# Interface substitutions in an antibody Fv designed against a ribonuclease P protein

The binder covered a largely basic surface of the ribonuclease P protein component from Chloroflexota, where helices bearing arginine, lysine and glutamine bordered strands with exposed hydrophobic side chains. All structures and binding effects described here were computed, not measured.

Target sequence: MERKKRLNRTTDIQRVRQKGKSFPHPLLVLIVLSGEDQPECQIGVIATKSIGGAVERNRAKRLIRVSVDEVINTIRPDVKALIIARKPIVQADVSEVSAALHLMIHKAKICI

Starting Fv: VH: QVQLVQSGAEVKKPGSSVKVSCKASGGTANVHDISWVRQAPGQGLEWMGWIDSLIDETNYAQKFQGRVIITADESSNTAYMELNSLKSEDTAVYYCAKPPSASDDKGGEGLRGAFDIWGQGTMVTVSS VL: DIVLTQTPLSLPVSLGDQASISCRSSQSLVDKFGDTLLHWYLQKPGQSPKLLIYKVSNRLSGVPDRFSGSGSGTDFTLKISRVEAEDLGVYFCSQPLENKAVTFGAGTKLELK

Backbone model:
Amino acid sequence: MERKKRLNRTTDIQRVRQKGKSFPHPLLVLIVLSGEDQPECQIGVIATKSIGGAVERNRAKRLIRVSVDEVINTIRPDVKALIIARKPIVQADVSEVSAALHLMIHKAKICI
Amino acid sequence: QVQLVQSGAEVKKPGSSVKVSCKASGGTANVHDISWVRQAPGQGLEWMGWIDSLIDETNYAQKFQGRVIITADESSNTAYMELNSLKSEDTAVYYCAKPPSASDDKGGEGLRGAFDIWGQGTMVTVSS
Amino acid sequence: DIVLTQTPLSLPVSLGDQASISCRSSQSLVDKFGDTLLHWYLQKPGQSPKLLIYKVSNRLSGVPDRFSGSGSGTDFTLKISRVEAEDLGVYFCSQPLENKAVTFGAGTKLELK
Repeated sequence: MERKKRLNRTTDIQRVRQKGKSFPHPLLVLIVLSGEDQPECQIGVIATKSIGGAVERNRAKRLIRVSVDEVINTIRPDVKALIIARKPIVQADVSEVSAALHLMIHKAKICI
Repeated sequence: QVQLVQSGAEVKKPGSSVKVSCKASGGTANVHDISWVRQAPGQGLEWMGWIDSLIDETNYAQKFQGRVIITADESSNTAYMELNSLKSEDTAVYYCAKPPSASDDKGGEGLRGAFDIWGQGTMVTVSS
Repeated sequence: DIVLTQTPLSLPVSLGDQASISCRSSQSLVDKFGDTLLHWYLQKPGQSPKLLIYKVSNRLSGVPDRFSGSGSGTDFTLKISRVEAEDLGVYFCSQPLENKAVTFGAGTKLELK
């Protein structure tokens, strides 16, 4: 995932968490905030200790980031989003995570 | 539609504990963001605390700090509120509540801390 | 904690009257992102509370347009343009300002004369 498309400022993450629309799926939750004045979309990935240890969290983040790379160019540039791993993701493969993300992006109506 | 269904009424003695459950069902229902609010008979609403289980955060009202424990079990889609060292003043209806989800098409912007979906309430009576 | 003071505590009305309920906060309810976090709930007898208005003036879907909210800073008002029987109950204002305890006003009972 390109560095310029990473949502990593603490205040931006807090704003998306507090003000964003939440789109839950069994494997992940997508939180979106539209109408942002920015040159390109910004996407953050979160995996907390609730899903497991460091190995599980790092794998979950990797699966999500790979899935985001497949669709990032279809996401409108005015979007800030967070993708939060849920515990069942530890048992998922990349195709399942990709399908989940495609479904949530469609429901959120954030495609170009 | 998302629904929150709570455990049944309880009668407790002073000094004991109570644990109320709150199960989320319907649609893509979850217990990721749950508050607990109580109401003594004939009185107003009192917020007890909140859990965000996605990010492992809890926050308790100072009045209940040290007596209340709020947890969530994502696998059973159930949140819990445990209140210890019960007194007669703890006699109340206990509610779980959550903000609307995006599966509500018109939920708009994020409404964290606005309680759109409420459980039916659990009467807890503390008497000697 | 942020104190919310509602007035009046009891509001007797006739059906068709306009009703006005005040909520005053002990401090500003504007969060660090510029939103004013003041919400209104109705609790009918024997029921759970229902959210009516969020962020001062925004009606939740399905709330009749006879309900309107206004105010800024620390002073807020809920108005009902023509009271109907289904509007009777207790109204609460609430604030969930970040990093503080959520608090409610004491309630205003809207009841028939």

Numbering is sequential along each chain. Binder residues are labelled heavy or light, and all others belong to the target. Each candidate was compared with the parent, the best design up to that point.

## Heavy leucine 54 to histidine and heavy glycine 110 to glutamate

Heavy Leu54 in CDR-H2 rested against Val29 and Ile84 and made a backbone hydrogen bond to Thr48. Heavy Gly110 in CDR-H3 bonded to Lys19, backbone to backbone. Following both substitutions, the candidate was predicted to bind far less tightly, and the parent was kept. No reliable complex emerged, so contacts could not explain the loss, although polar histidine may have suited the hydrophobic patch poorly.

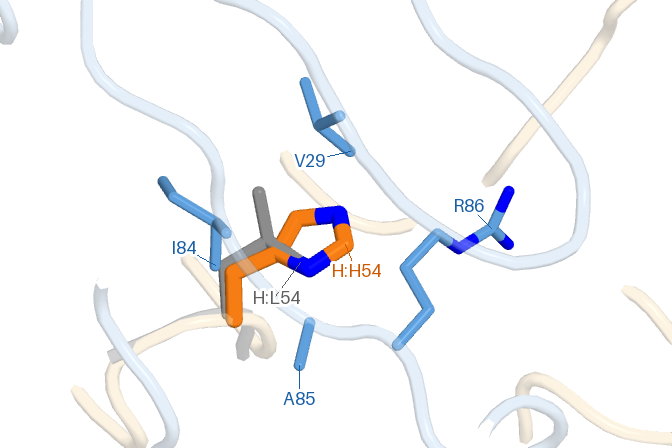
Heavy leucine 54 to histidine near Val29, Ile84 and Arg86, with the old side chain gray, the new one orange and target residues blue. Throughout, dashed lines are the polar contacts of just the one model drawn; only those that persist from model to model count as bonds in the text.

## Heavy isoleucine 55 to serine and light aspartate 35 to tryptophan

Heavy Ile55 in CDR-H2 lay against Arg17, and light Asp35 in CDR-L1 formed a salt bridge with Lys19. The substitutions were expected to lower affinity sharply and were dropped. The binder could not be placed with confidence. Losing either nonpolar surface or a complementary charge might have been responsible.

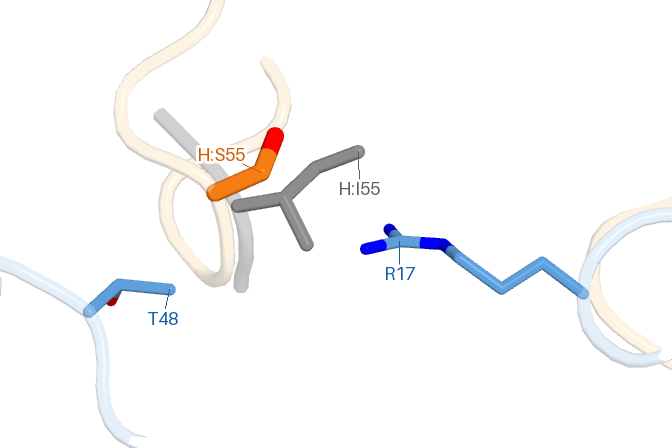
Heavy isoleucine 55 to serine, with Arg17 and Thr48.

## Heavy histidine 32 to arginine and heavy aspartate 56 to glycine

Heavy His32 in CDR-H1 lay against Arg86 and hydrogen-bonded to it, while heavy Asp56 in CDR-H2 grazed Thr48, Lys49 and Ser50. The candidate showed much poorer predicted binding and was set aside. Its binding geometry was uncertain, but both changes made the binder more positive, plausibly a disadvantage opposite a basic surface.

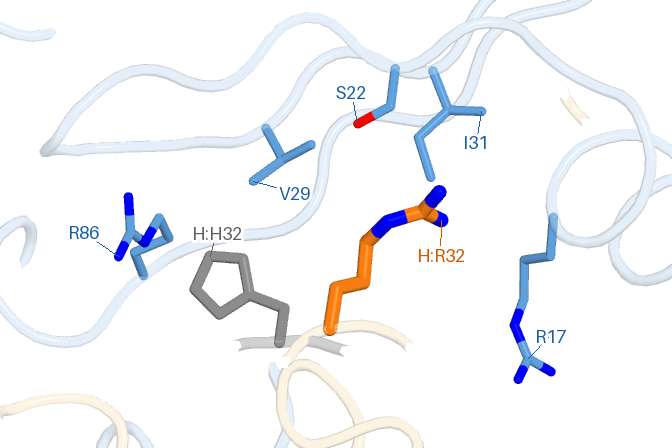
Heavy histidine 32 to arginine, with Arg17, Ser22 and Arg86.

## Heavy alanine 102 to serine and heavy leucine 111 to glutamate

In CDR-H3, heavy Ala102 touched Phe23 and shared a backbone hydrogen bond with Ser22, while heavy Leu111 brushed Gln18. All told, the candidate bound more strongly in the model and became the parent.

Heavy Ser102 hydrogen-bonded to the Ser22 backbone, and heavy Glu111 formed a salt bridge with Lys19. Heavy Arg112 gained packing against Arg17, while heavy Gly110 lost its bond to Lys19. A more polar loop may have suited this polar edge, but neither substitution could be credited alone.

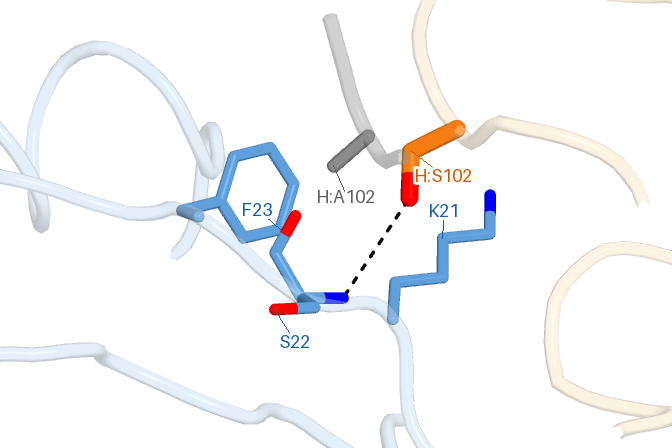
Heavy alanine 102 to serine, with Lys21, Ser22 and Phe23.

## Heavy leucine 54 to tyrosine and heavy glycine 113 to valine

This candidate altered heavy Leu54, which covered Val29 and Ile84, and heavy Gly113 in CDR-H3, which had no persistent target contact. Predicted binding was greatly diminished, and the parent stood.

Heavy Tyr54 kept both contacts and reached Arg86, heavy Val113 stayed off the target, and heavy Ser102 met Phe23. These contacts did not explain the loss. The ring may have fitted poorly, or valine may have restricted the loop.

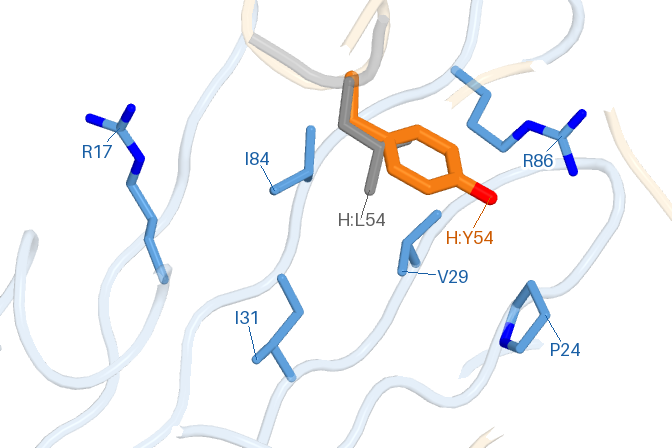
Heavy leucine 54 to tyrosine, with Val29, Ile84 and Arg86.

## Heavy aspartate 56 to leucine and heavy arginine 112 to histidine

Heavy Asp56 now hydrogen-bonded to Thr48. Heavy Arg112 in CDR-H3 lay against Gln18 and the like-charged Arg17. Engineered into the parent, the substitutions loosened modelled binding and were not kept.

Heavy Leu56 touched Lys49 and Ser50, while heavy His112 only skimmed Gln18. Heavy Leu54 regained its backbone bond to Thr48, and heavy Ile55 settled against Arg17 and Thr48. These gains apparently did not offset losing the aspartate's polar interactions or the arginine's packing.

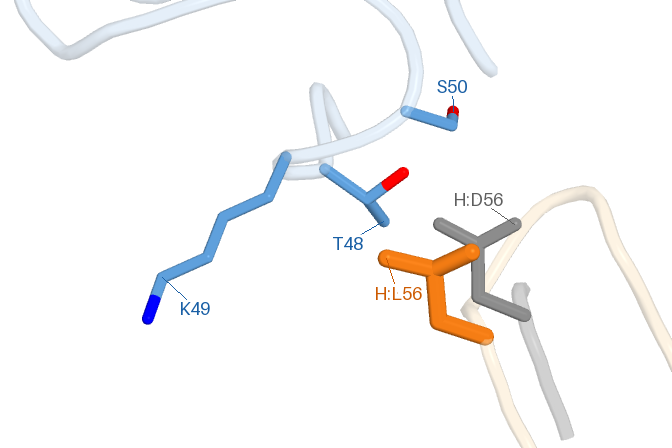
Heavy aspartate 56 to leucine, with Thr48, Lys49 and Ser50.

## Heavy isoleucine 55 to phenylalanine and heavy aspartate 104 to glutamate

Heavy Ile55 made only glancing contact with Arg17, Thr48 and Ile84, and heavy Asp104 in CDR-H3 had no stable target partner. Following the substitutions, the candidate was predicted to bind more tightly, and both were carried forward.

Heavy Phe55 packed against Arg17, Ile46 and Ile84, whereas heavy Glu104 remained unengaged. Heavy Glu57 recovered a salt bridge to Arg17 present at the start, and heavy Ser102 contacted Phe23. The ring probably filled the hydrophobic patch better, although its effect was not isolated.

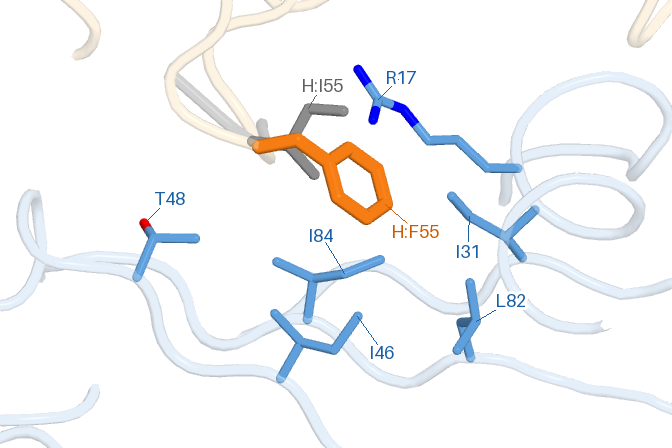
Heavy isoleucine 55 to phenylalanine, with Arg17, Ile46 and Ile84.

## Heavy aspartate 33 to tyrosine and light lysine 100 to arginine

Neither heavy Asp33 in CDR-H1 nor light Lys100 in CDR-L3 consistently touched the target. The substitutions were expected to raise affinity, and the candidate became the parent. The new residues also made no lasting target contact, leaving the gain unexplained. An indirect effect on loop shape was possible.

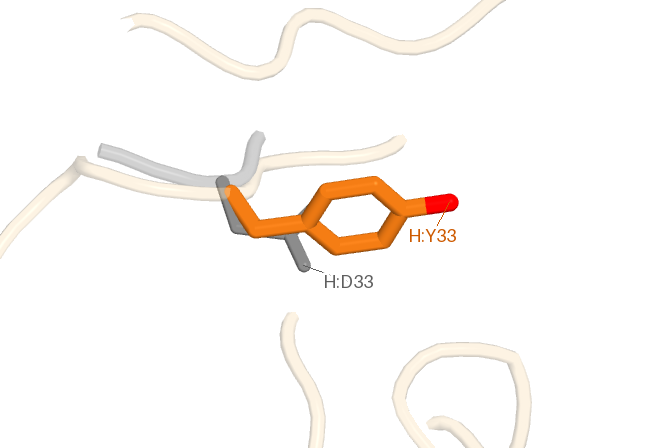
Heavy aspartate 33 to tyrosine, with no target residue near enough to draw.

## Heavy glutamate 57 to tyrosine and light aspartate 35 to threonine

Heavy Glu57 in CDR-H2 formed a salt bridge with Arg17, as light Asp35 did with Lys19. The candidate showed poorer computed binding and was discarded.

Heavy Tyr57 scarcely reached Arg17, light Thr35 hydrogen-bonded to Lys19, and heavy Arg112 lost its packing against Arg17. Neutral hydroxyl groups were probably weak replacements for one or both charges.

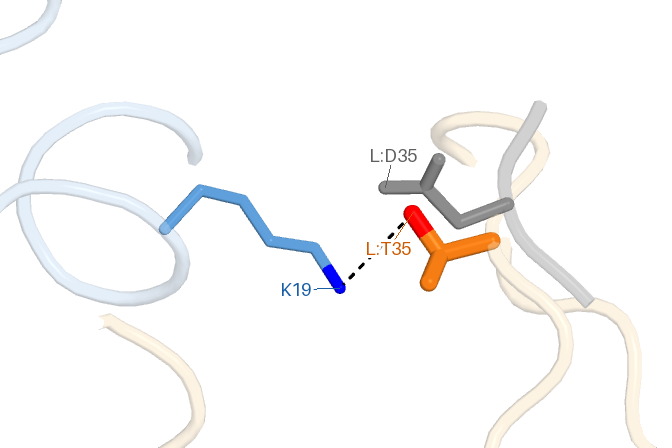
Light aspartate 35 to threonine, with Lys19.

## Heavy aspartate 56 to glycine and heavy arginine 112 to tryptophan

Heavy Asp56 hydrogen-bonded to Thr48 and the Ser50 backbone, while heavy Arg112 leaned on Arg17 and Gln18. Overall, the candidate bound more weakly in the model, and the parent was retained.

Heavy Gly56 disengaged, and light Glu98 lost its packing against Gln18. Heavy Trp112 touched Gln18 and bonded to the Arg17 backbone. Every candidate lacking heavy Asp56 had fared worse, suggesting that its charge or hydrogen bonds mattered, though it was never replaced alone.

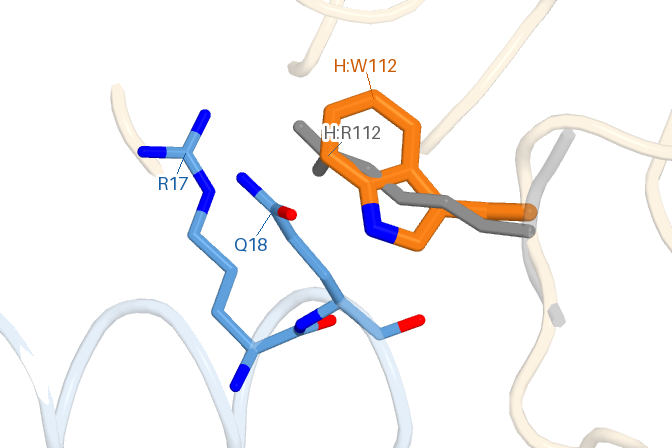
Heavy arginine 112 to tryptophan, with Arg17 and Gln18.

## Heavy serine 102 to glycine and heavy glutamate 111 to asparagine

Here the changes fell on heavy Ser102, which engaged the Ser22 backbone and Phe23, and heavy Glu111, which lay along Lys19 in a salt bridge. Predicted binding was essentially unaffected, and the parent stayed.

Heavy Gly102 bonded to Ser22 through the two backbones, while heavy Asn111 held no lasting contact. This salt bridge therefore seemed dispensable, perhaps because light Asp31 and light Asp35 already paired with Lys19, unless the two substitutions offset each other.

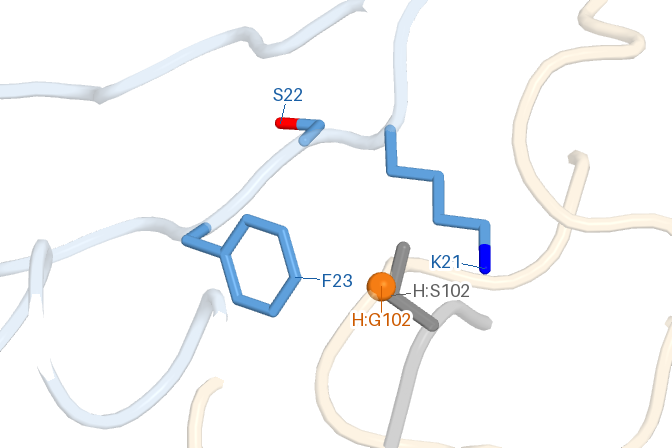
Heavy serine 102 to glycine, with Lys21, Ser22 and Phe23.

## Heavy glutamate 57 to tryptophan and heavy glycine 110 to leucine

Heavy Glu57 paired with Arg17, and heavy Gly110 lightly touched Gln18, Lys19 and Gly20. Introduced into the parent, the substitutions greatly loosened predicted binding and were rejected.

Heavy Trp57 traded the salt bridge for packing against Arg17, and heavy Leu110 made no stable contact. Heavy Arg112 gained a bond to the Arg17 backbone, but heavy Asp56 lost its bond to Thr48, heavy Glu109 left Lys21, and light Phe33 left Gln14. Such scattered losses suggested a shifted interface, perhaps from the missing charge or a stiffer loop.

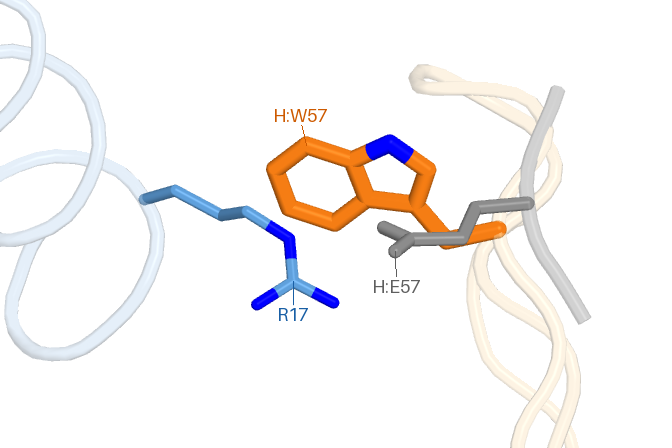
Heavy glutamate 57 to tryptophan, with Arg17.

## Heavy phenylalanine 55 to tryptophan and heavy serine 102 to valine

Heavy Phe55 sat against Arg17, Ile46 and Ile84, and heavy Ser102 engaged Ser22 and Phe23. After the substitutions, the candidate was predicted to bind less tightly and was not adopted.

Heavy Trp55 exchanged Ile46 for Leu82, heavy Val102 touched Phe23 without bonding to Ser22, and heavy Arg112 no longer rested on Arg17. An oversized ring or the missing hydrogen bond could have accounted for the decline.

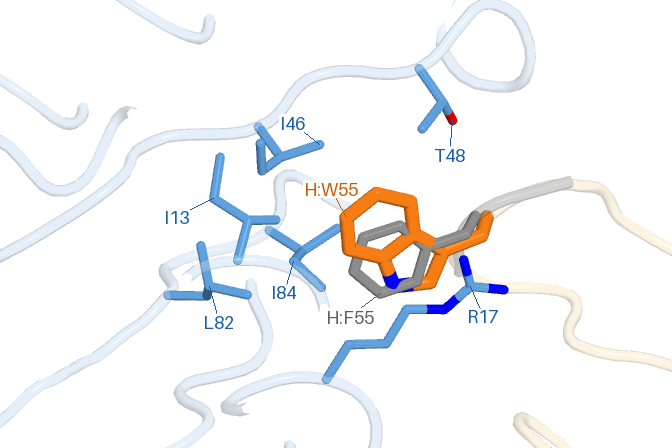
Heavy phenylalanine 55 to tryptophan, with Arg17, Ile46, Leu82 and Ile84.

## Heavy histidine 32 to arginine and light phenylalanine 33 to tryptophan

Heavy His32 contacted Arg86, and light Phe33 in CDR-L1 covered Gln14, Arg15 and Lys19. The substitutions were expected to lower affinity, so the parent remained.

Heavy Arg32 hydrogen-bonded to Ser22 instead of meeting Arg86, possibly because of charge repulsion. Light Trp33 added Gln18 to the existing contacts, but heavy Arg112 lost its packing against Arg17. Either substitution could have been costly.

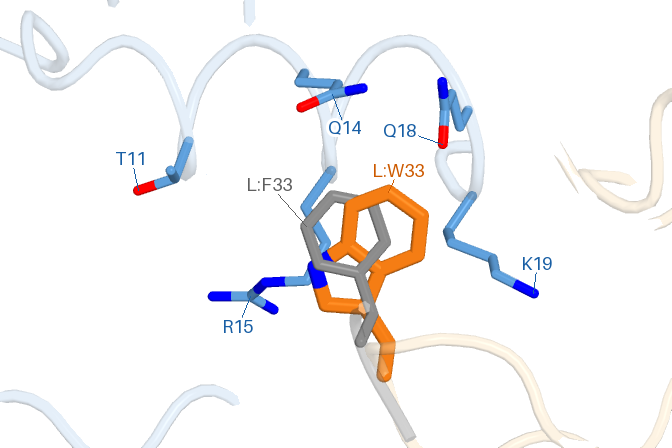
Light phenylalanine 33 to tryptophan, with Gln14, Arg15, Gln18 and Lys19.

## Heavy arginine 112 to tyrosine and light glutamate 98 to tyrosine

Heavy Arg112 lay against Arg17 and Gln18, and light Glu98 in CDR-L3 touched Gln18. The candidate showed roughly unchanged predicted binding and did not replace the parent.

Both tyrosines hydrogen-bonded to Arg17 and packed against Arg17 and Gln18, with heavy Tyr112 adding a backbone bond to Gln18. Heavy Phe55 reached Ile31 and Leu82, and heavy Asp56 pressed against Thr48, while heavy Glu109 left Lys21. The richer contacts brought no evident benefit, perhaps because burying polar groups carries a cost.

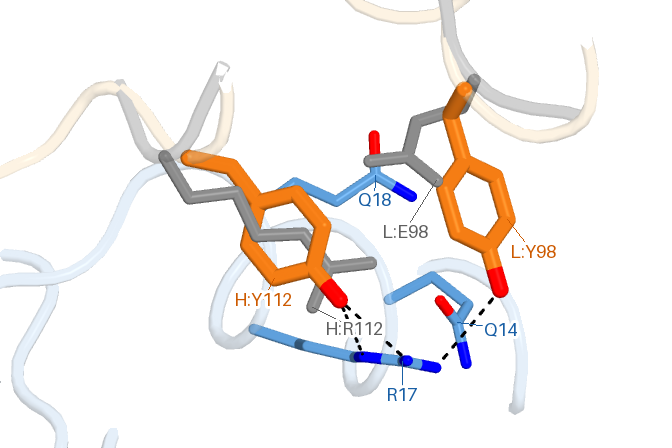
Heavy arginine 112 to tyrosine and light glutamate 98 to tyrosine, with Gln14, Arg17 and Gln18.

## The final design and the target's preferences

The best design carried heavy Tyr33, heavy Phe55, heavy Ser102, heavy Glu104, heavy Glu111 and light Arg100. It was predicted to bind far better than the starting Fv, through a confidently modelled interface.

Final Fv: VH: QVQLVQSGAEVKKPGSSVKVSCKASGGTANVHYISWVRQAPGQGLEWMGWIDSLFDETNYAQKFQGRVIITADESSNTAYMELNSLKSEDTAVYYCAKPPSSSEDKGGEGERGAFDIWGQGTMVTVSS VL: DIVLTQTPLSLPVSLGDQASISCRSSQSLVDKFGDTLLHWYLQKPGQSPKLLIYKVSNRLSGVPDRFSGSGSGTDFTLKISRVEAEDLGVYFCSQPLENRAVTFGAGTKLELK

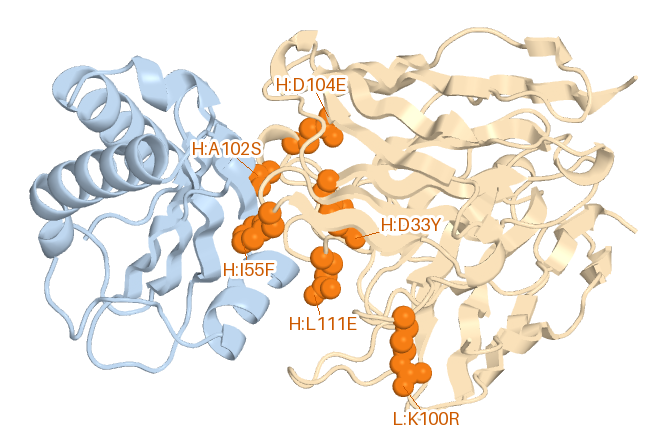
The final complex, with the target pale blue, the binder pale orange and side chains differing from the start as orange spheres.

Because substitutions came in pairs, preferences at single positions remained inferences. The predictions favored acidic side chains opposite the target's basic ones: heavy Asp52 and heavy Glu57 at Arg17, light Asp31 and light Asp35 at Lys19, and the framework residue heavy Glu74 at Arg86. They also favored well-sized hydrophobic residues, with heavy Leu54 and heavy Phe55 on the strands and light Phe33 on the helix. Hydrogen bonds from heavy Asp56 to Thr48 and Ser50, and from a small residue at heavy 102 to Ser22, completed the pattern.

Heavy 111 and heavy 112 tolerated some change, and extra contacts alone did not ensure better predicted binding. The predictions argued against removing the acids at heavy 56, heavy 57 or light 35, placing arginine at heavy 32 or a ring at heavy 54, enlarging either interface phenylalanine to tryptophan, and replacing the glycines at heavy 110 and heavy 113.